# Reading a minibinder's interface with a Rieske domain

A tryptophan, with its broad ring and hydrogen-bonding NH, sits between a leucine and a histidine in a loop of our target, a Rieske domain-containing protein from a Pelagibacterales bacterium. Facing it is a helical minibinder of 79 residues. All structures and effects here come from computation, not from experiment.

Target: MIKKKIGTINELDKNNQFSRWVNDHDILIYKHDNKIEAISNICPHFGGPIGYHEIKIVDNKPVFTCLWHNLQFCIKSGECTTHNNLKLRKYNVEVEDEAIFVYIN

Starting binder: SEEEEEEEEVFELLKKLMREKGYSDEEVKEAFELYLELKRAPPDVFKNMSKKEIAKMMPELFRIYQHPKYRKRFRKFLQ

A model of the two together, with the target as the first chain:
Amino acid sequence: MIKKKIGTINELDKNNQFSRWVNDHDILIYKHDNKIEAISNICPHFGGPIGYHEIKIVDNKPVFTCLWHNLQFCIKSGECTTHNNLKLRKYNVEVEDEAIFVYIN
Amino acid sequence: SEEEEEEEEVFELLKKLMREKGYSDEEVKEAFELYLELKRAPPDVFKNMSKKEIAKMMPELFRIYQHPKYRKRFRKFLQ
């Protein structure tokens, strides 16, 4: 596991989410229910951005919606709501001294 | 043509927004070329977006698609 700084709490507080490349991963950091979490920003379908739009509630589930084809992914599990073979990777997050870190590989 | 007018307007909006964020003129040109590539790719991801919405989106798309790994995956979709 490689620990990488991806951003700061201040960046998150301004927009509730942001995305950034860390090595070969574009990672979406977001705040939901007072928790900071991380998920892949790269749709497994055709590589569209996951975090351009804010989280939406669909059938009582918080989802991100891919910009390209509107595929929706559960933020907790990363699973696509309509395509059971498509899943976004979740990343472990730590907060230390206002810095946000993700664990990759 | 209407398409050419749209593209010119998007370029001017994009140039303004990206310069405000500190992007170089070359980066503005590259982002505009990316916009044209995306516009040609089925499905047209800009189909229901205004020119202003497109111009606001392109800096983020440029950031993502400049990465060599991501660009290769996306280019496969274009073919």

That tryptophan is the target's W68. The site also includes the target's strand residues S19, W21 and D26, and loop residues such as D24, F46 and P49. Each round makes swaps in the current lead, the best binder so far. Residues belong to the binder unless assigned to the target.

## 1. R63Q

R63, on helix 4, forms a salt bridge with the target's D26 and hydrogen bonds with its S19 and, through backbone, W21. What happens with glutamine here?

Prediction: The variant ranks far worse, with no reliable pose. Glutamine is shorter and uncharged, so losing the salt bridge is a likely cause.

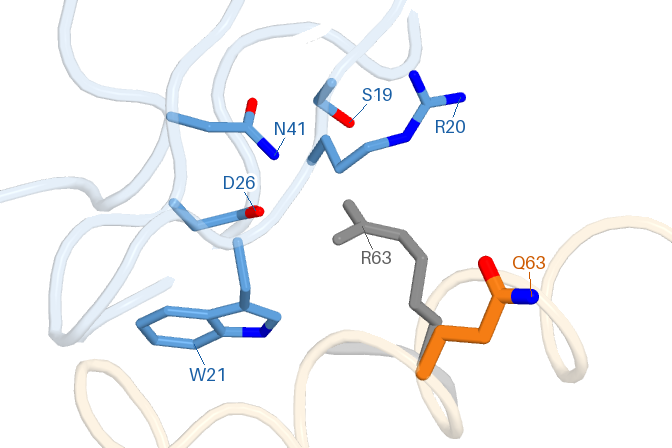
R63Q laid onto the earlier pose near the target's S19, W21 and D26, with the old side chain gray, the new one orange and target residues blue. The close-ups each come from a single predicted structure, whose polar contacts are dashed; the description keeps to bonds found in a majority of the models.

## 2. V45I and H67N

V45, on helix 3, rests against the target's W68. H67, in a loop, touches the target's W21 and D24 and hydrogen-bonds to its N23 backbone. How do isoleucine and asparagine compare?

Prediction: Together they are expected to impair binding, and the binder's position becomes uncertain. Asparagine may cover less surface than histidine's ring, but either swap could be responsible.

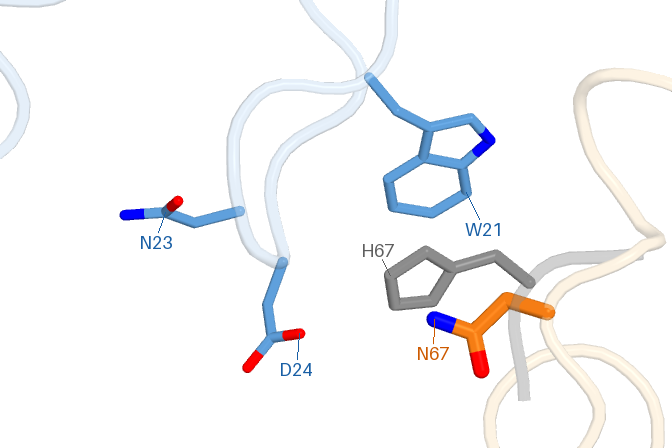
H67N beside the target's W21, N23 and D24.

## 3. I64Y

I64, on helix 4, lies against the target's P49 and makes a backbone hydrogen bond with its W21. What does tyrosine do here?

Prediction: It ranks worse, and no dependable pose emerges. A rigid aromatic ring may be too bulky for this spot.

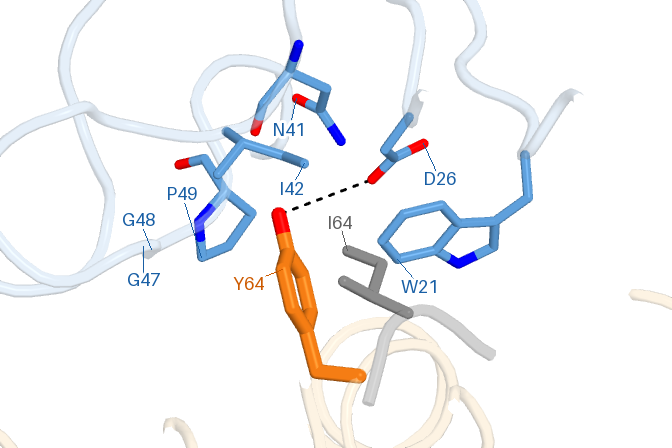
I64Y among the target's W21, I42 and P49.

## 4. D44E and F46V

Neither D44 nor F46, both on helix 3, touches the target steadily. What follows from lengthening the acid and shrinking the hydrophobic side chain?

Prediction: The pair is predicted to improve binding and becomes the current lead. V46 and K47 now meet the target's W68, while P43 and E44 make backbone hydrogen bonds with its H69. V45 moves from the target's W68 to its F46, and hydrogen bonds to the target's S19 disappear. Helix 3 seems to settle differently, though neither swap can be credited alone.

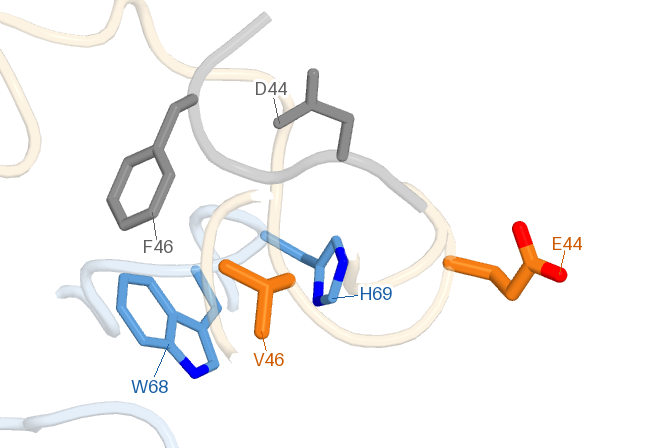
F46V and D44E near the target's W68 and H69, with the old binder laid onto the new pose.

## 5. R63G and H67Y

R63 still pairs with the target's D26, and H67 now hydrogen-bonds to the target's D24 as well as its N23. How do glycine and tyrosine fare?

Prediction: This design ranks far worse and cannot be placed reliably. Glycine removes the charge and may loosen the helix, while tyrosine probably cannot reproduce histidine's hydrogen bonds.

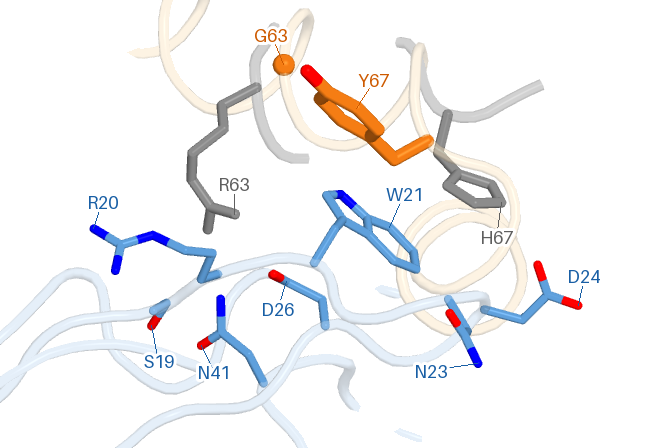
H67Y and R63G laid onto the earlier pose, near the target's W21, N23, D24 and D26.

## 6. R63W and Y70L

Y70, on helix 5, touches the target's W21, I42 and G47, hydrogen-bonding to the G47 backbone. What if it becomes leucine while the salt-bridging R63 becomes tryptophan?

Prediction: Modelled binding is severely impaired, with no trustworthy pose. Losing arginine's charge could be enough, as round 1 suggests, so this says little about leucine.

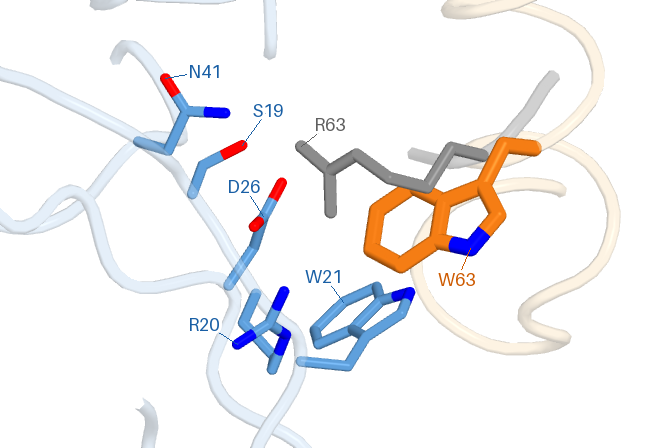
R63W facing the target's S19, W21 and D26.

## 7. L61V and I64M

On helix 4, L61 contacts the target's P49 and W68, and I64 meets its P49 and W21. What comes of a shorter side chain at 61 and an unbranched one at 64?

Prediction: The result ranks far better, and both swaps enter the current lead. V61 only grazes its predecessor's partners, while M64 keeps isoleucine's contacts. K47 gains hydrogen bonds to the target's W68 backbone and N70, and E60 gains one to the target's N41 while leaving its Y52. Less bulk and more flexibility may together let neighbors seat more closely.

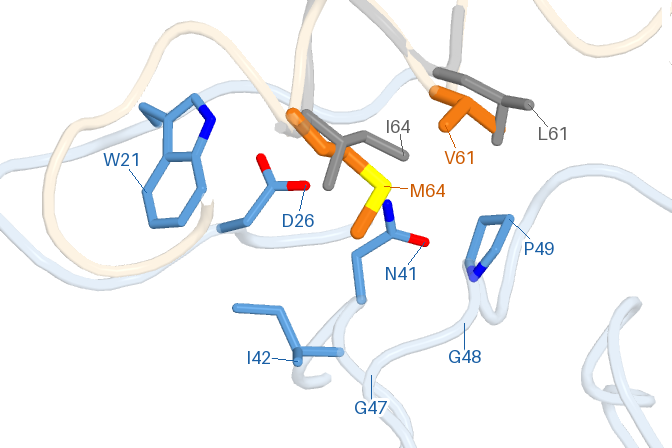
I64M and L61V with the target's W21, N41, I42 and P49.

## 8. D25E

D25, on helix 2, has no steady partner on the target. What does a slightly longer acid do?

Prediction: The ranking is essentially unchanged, and the current lead stays. E25 also makes no lasting contact, as one might expect of a conservative swap away from the interface.

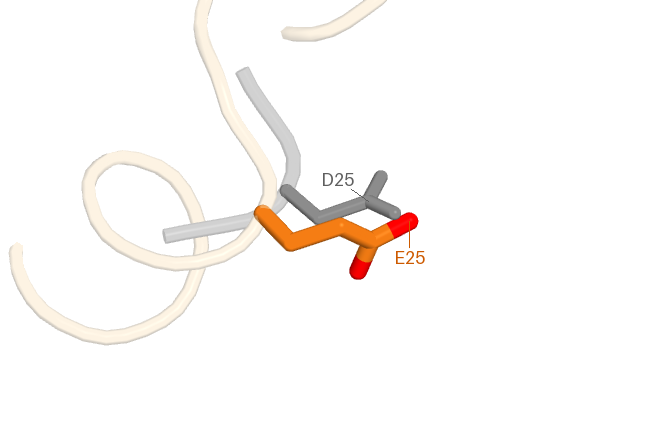
D25E, with no target residue close enough to draw.

## 9. F77L

F77, on helix 5, leans on the target's F46. How does leucine compare?

Prediction: The two designs rank about level, so the swap is not kept. L77 touches the same target residue, suggesting that this contact needs no aromatic ring.

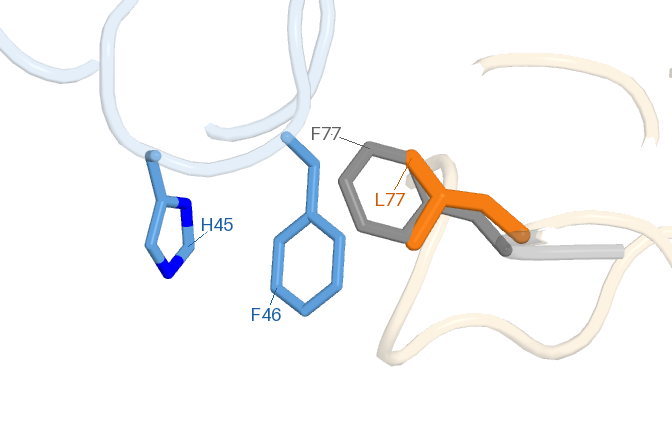
F77L next to the target's H45 and F46.

## 10. K56V and Y70E

K56, on helix 4, just brushes the target's Y52, while Y70 spans the target's W21, I42 and G47. What happens with valine and glutamate?

Prediction: Computed binding holds roughly steady, and the current lead stands. V56 remains marginal. E70 keeps the target's W21 and I42 but loses its G47. Y65 gains hydrogen bonds to the target's G47 backbone and W68, which may compensate.

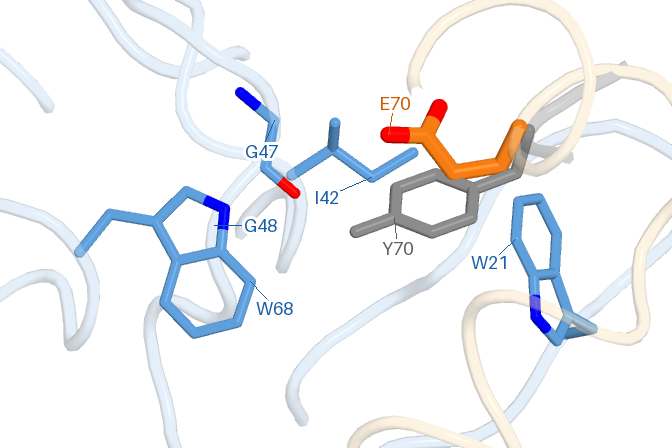
Y70E among the target's W21, I42, G47 and W68.

## 11. V46F and R63Y

V46 sits against the target's W68, and R63 bridges to its D26. How does the binder respond to a ring at each position?

Prediction: It ranks far worse, with no convincing pose. Tyrosine cannot supply the positive charge, and phenylalanine reverses a swap from round 4, so both may contribute.

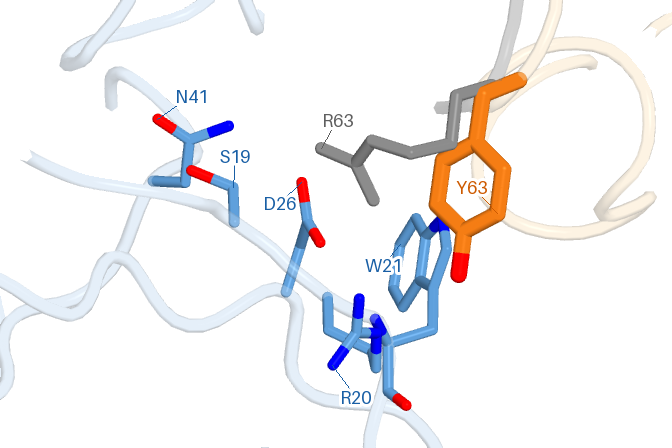
R63Y laid onto the earlier pose, near the target's S19, W21 and D26.

## 12. V45W and M64F

V45 touches the target's F46, and M64 meets its W21 and P49. What do larger aromatic side chains bring?

Prediction: They are predicted to impair binding greatly. W45 reaches the target's W68 and H69, and F64 touches its W21, D26, I42 and P49. However, P43 and E44 lose their bonds to the target's H69, and V46 leaves its W68. New contacts need not mean a better fit: the rings may displace their neighbors.

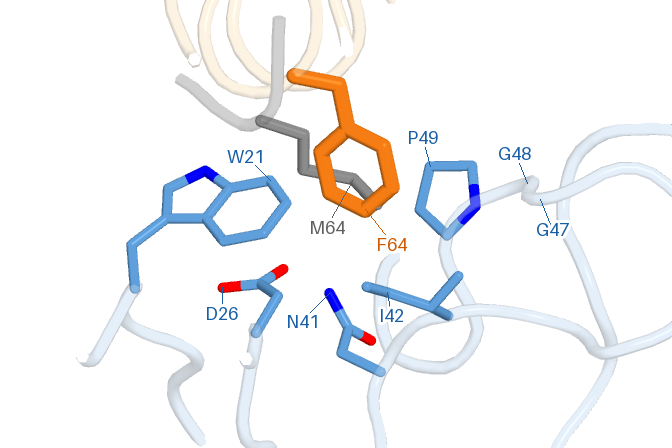
M64F among the target's W21, D26, I42 and P49.

## 13. V46Y

V46 contacts the target's W68. What does tyrosine do there as the only swap?

Prediction: The variant ranks worse. Y46 leaves the target's W68 and merely skims its H69. Hydrogen bonds from P43 to the target's H69 and from K47 to its W68 also vanish. Consistent with rounds 4 and 11, a ring here seems to keep helix 3 from seating well.

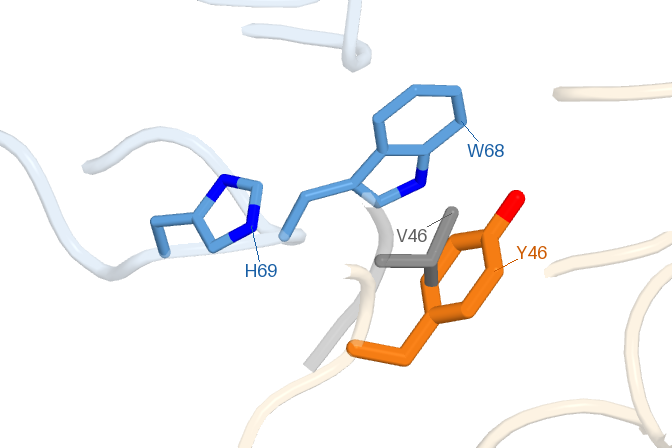
V46Y beside the target's W68 and H69.

## 14. P43E and K69F

P43, on helix 3, makes a backbone hydrogen bond with the target's H69. K69, on helix 5, forms a salt bridge with the target's D24. How do glutamate and phenylalanine fare?

Prediction: This pair is expected to impair binding. E43 has no steady contact, and K47 loses the target's W68 and N70. F69 touches the target's W21 and D24 but cannot pair with a charge. Losses at either position could explain the drop.

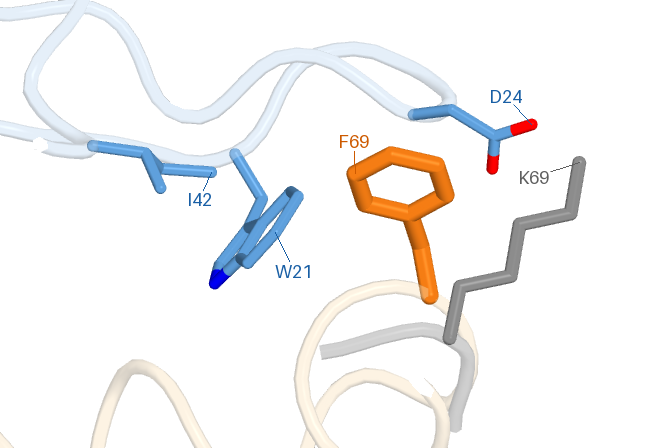
K69F near the target's W21, D24 and I42.

## 15. P42H

P42 lies in the loop before helix 3, without steady target contact. What changes with histidine?

Prediction: The design ranks better and takes over as the current lead. H42 makes no steady contact either. V45 shifts from the target's F46 to its L67 and W68, and E60 regains the target's S19, while P43 and E44 release its H69. Removing proline may let helix 3 adjust, but the contacts do not clearly explain the gain.

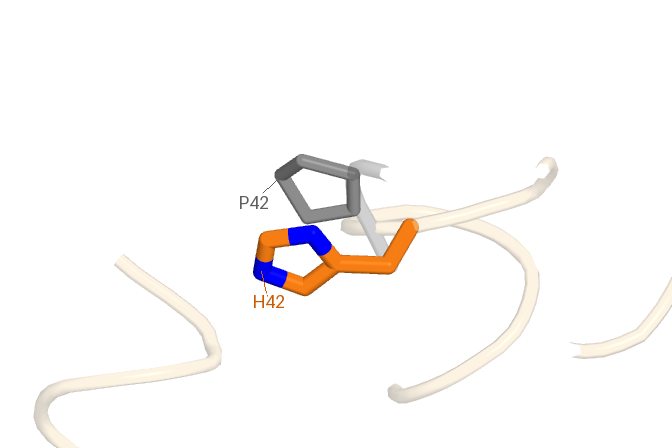
P42H, with the old binder laid onto the new pose and no target residue close enough to draw.

## 16. R63N and F77V

R63 touches the target's S19 and pairs with its D26, while F77 now rests on its W68. What follows when both shrink?

Prediction: Modelled binding is heavily impaired, and the pose is unresolved. Asparagine is short and neutral, so the missing salt bridge is again the main suspect, though valine may contribute.

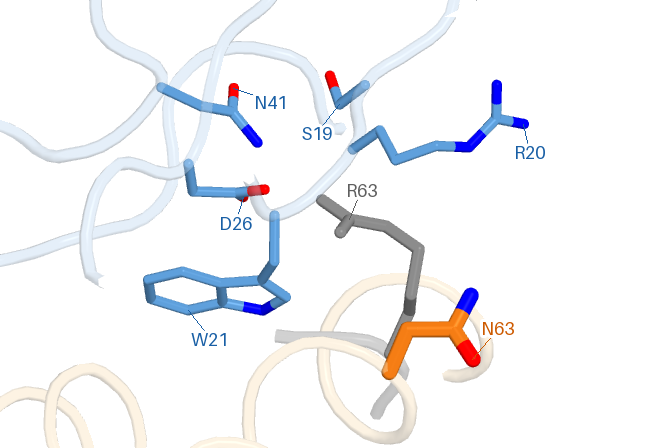
R63N laid onto the earlier pose, near the target's S19, W21 and D26.

## 17. H67F and R73M

H67 touches the target's W21 and hydrogen-bonds to its N23 and D24. R73, on helix 5, lies against the target's G47. What if both turn hydrophobic?

Prediction: The variant ranks far worse, and the binder shifts. F67 touches the same residues without hydrogen bonds, and M73 moves to the target's F46. L38 loses the target's W68, and M57 loses its Y52. Histidine's polar contacts may help fix the pose, although R73M is not tested alone.

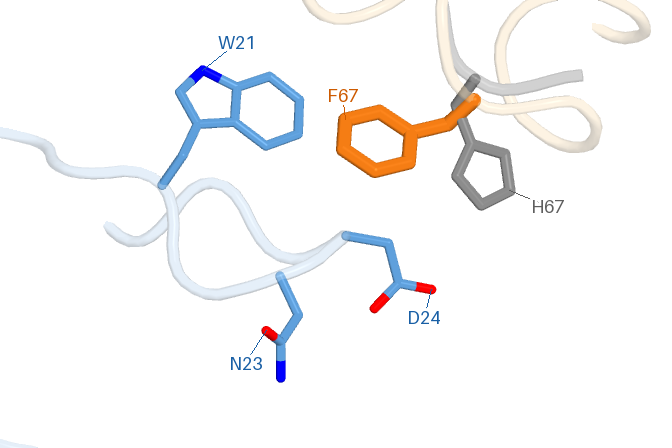
H67F near the target's W21, N23 and D24, with the old binder laid onto the new pose.

## 18. V45I and F77K

V45 contacts the target's L67 and W68, and F77 also meets that tryptophan. How do isoleucine and lysine compare?

Prediction: The ranking hardly moves, and neither swap is kept. I45 touches the target's F46, W68 and H69, while K77 lies along its F46, probably using its hydrocarbon stem. Tolerance of V45I points toward H67N as the problem in round 2, though the surrounding sequence differs.

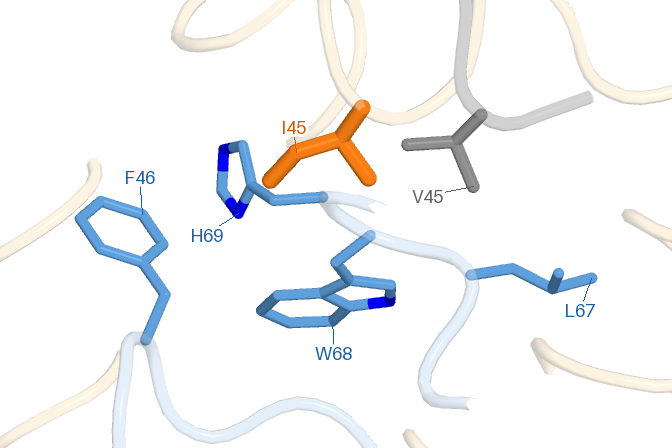
V45I among the target's F46, L67, W68 and H69.

## What this target wants

The best design comes from round 15 and carries P42H, D44E, F46V, L61V and I64M. It ranks far better than the start, with a confidently predicted interface.

Final binder: SEEEEEEEEVFELLKKLMREKGYSDEEVKEAFELYLELKRAHPEVVKNMSKKEIAKMMPEVFRMYQHPKYRKRFRKFLQ

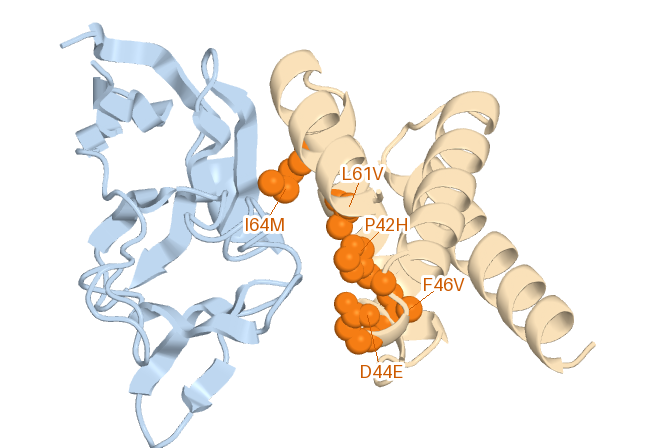
The whole final complex, with the target pale blue, the binder pale orange and side chains that differ from the start as orange spheres.

The predictions most clearly favor arginine at 63, opposite the target's D26: every design that replaces it ranks far worse. They also favor histidine at 67, hydrogen-bonding to the target's N23 and D24, and lysine at 69, pairing with that same D24, although these positions are only changed alongside others.

Around the target's W68, the favored surface is hydrophobic, formed by L38, V45, F74 and F77, with M57 against the target's L67 and Y52. Methionine at 64, beside the target's P49, does well together with valine at 61. Valine is preferred at 46 and histidine over proline at 42, though neither touches the target steadily in the final model. Positions 25, 56, 70 and 77 tolerate some change.

The predictions argue against aromatic bulk at 46 and 64, and possibly 45, and against trading the polar partners of the target's D24 and D26 for hydrophobic ones.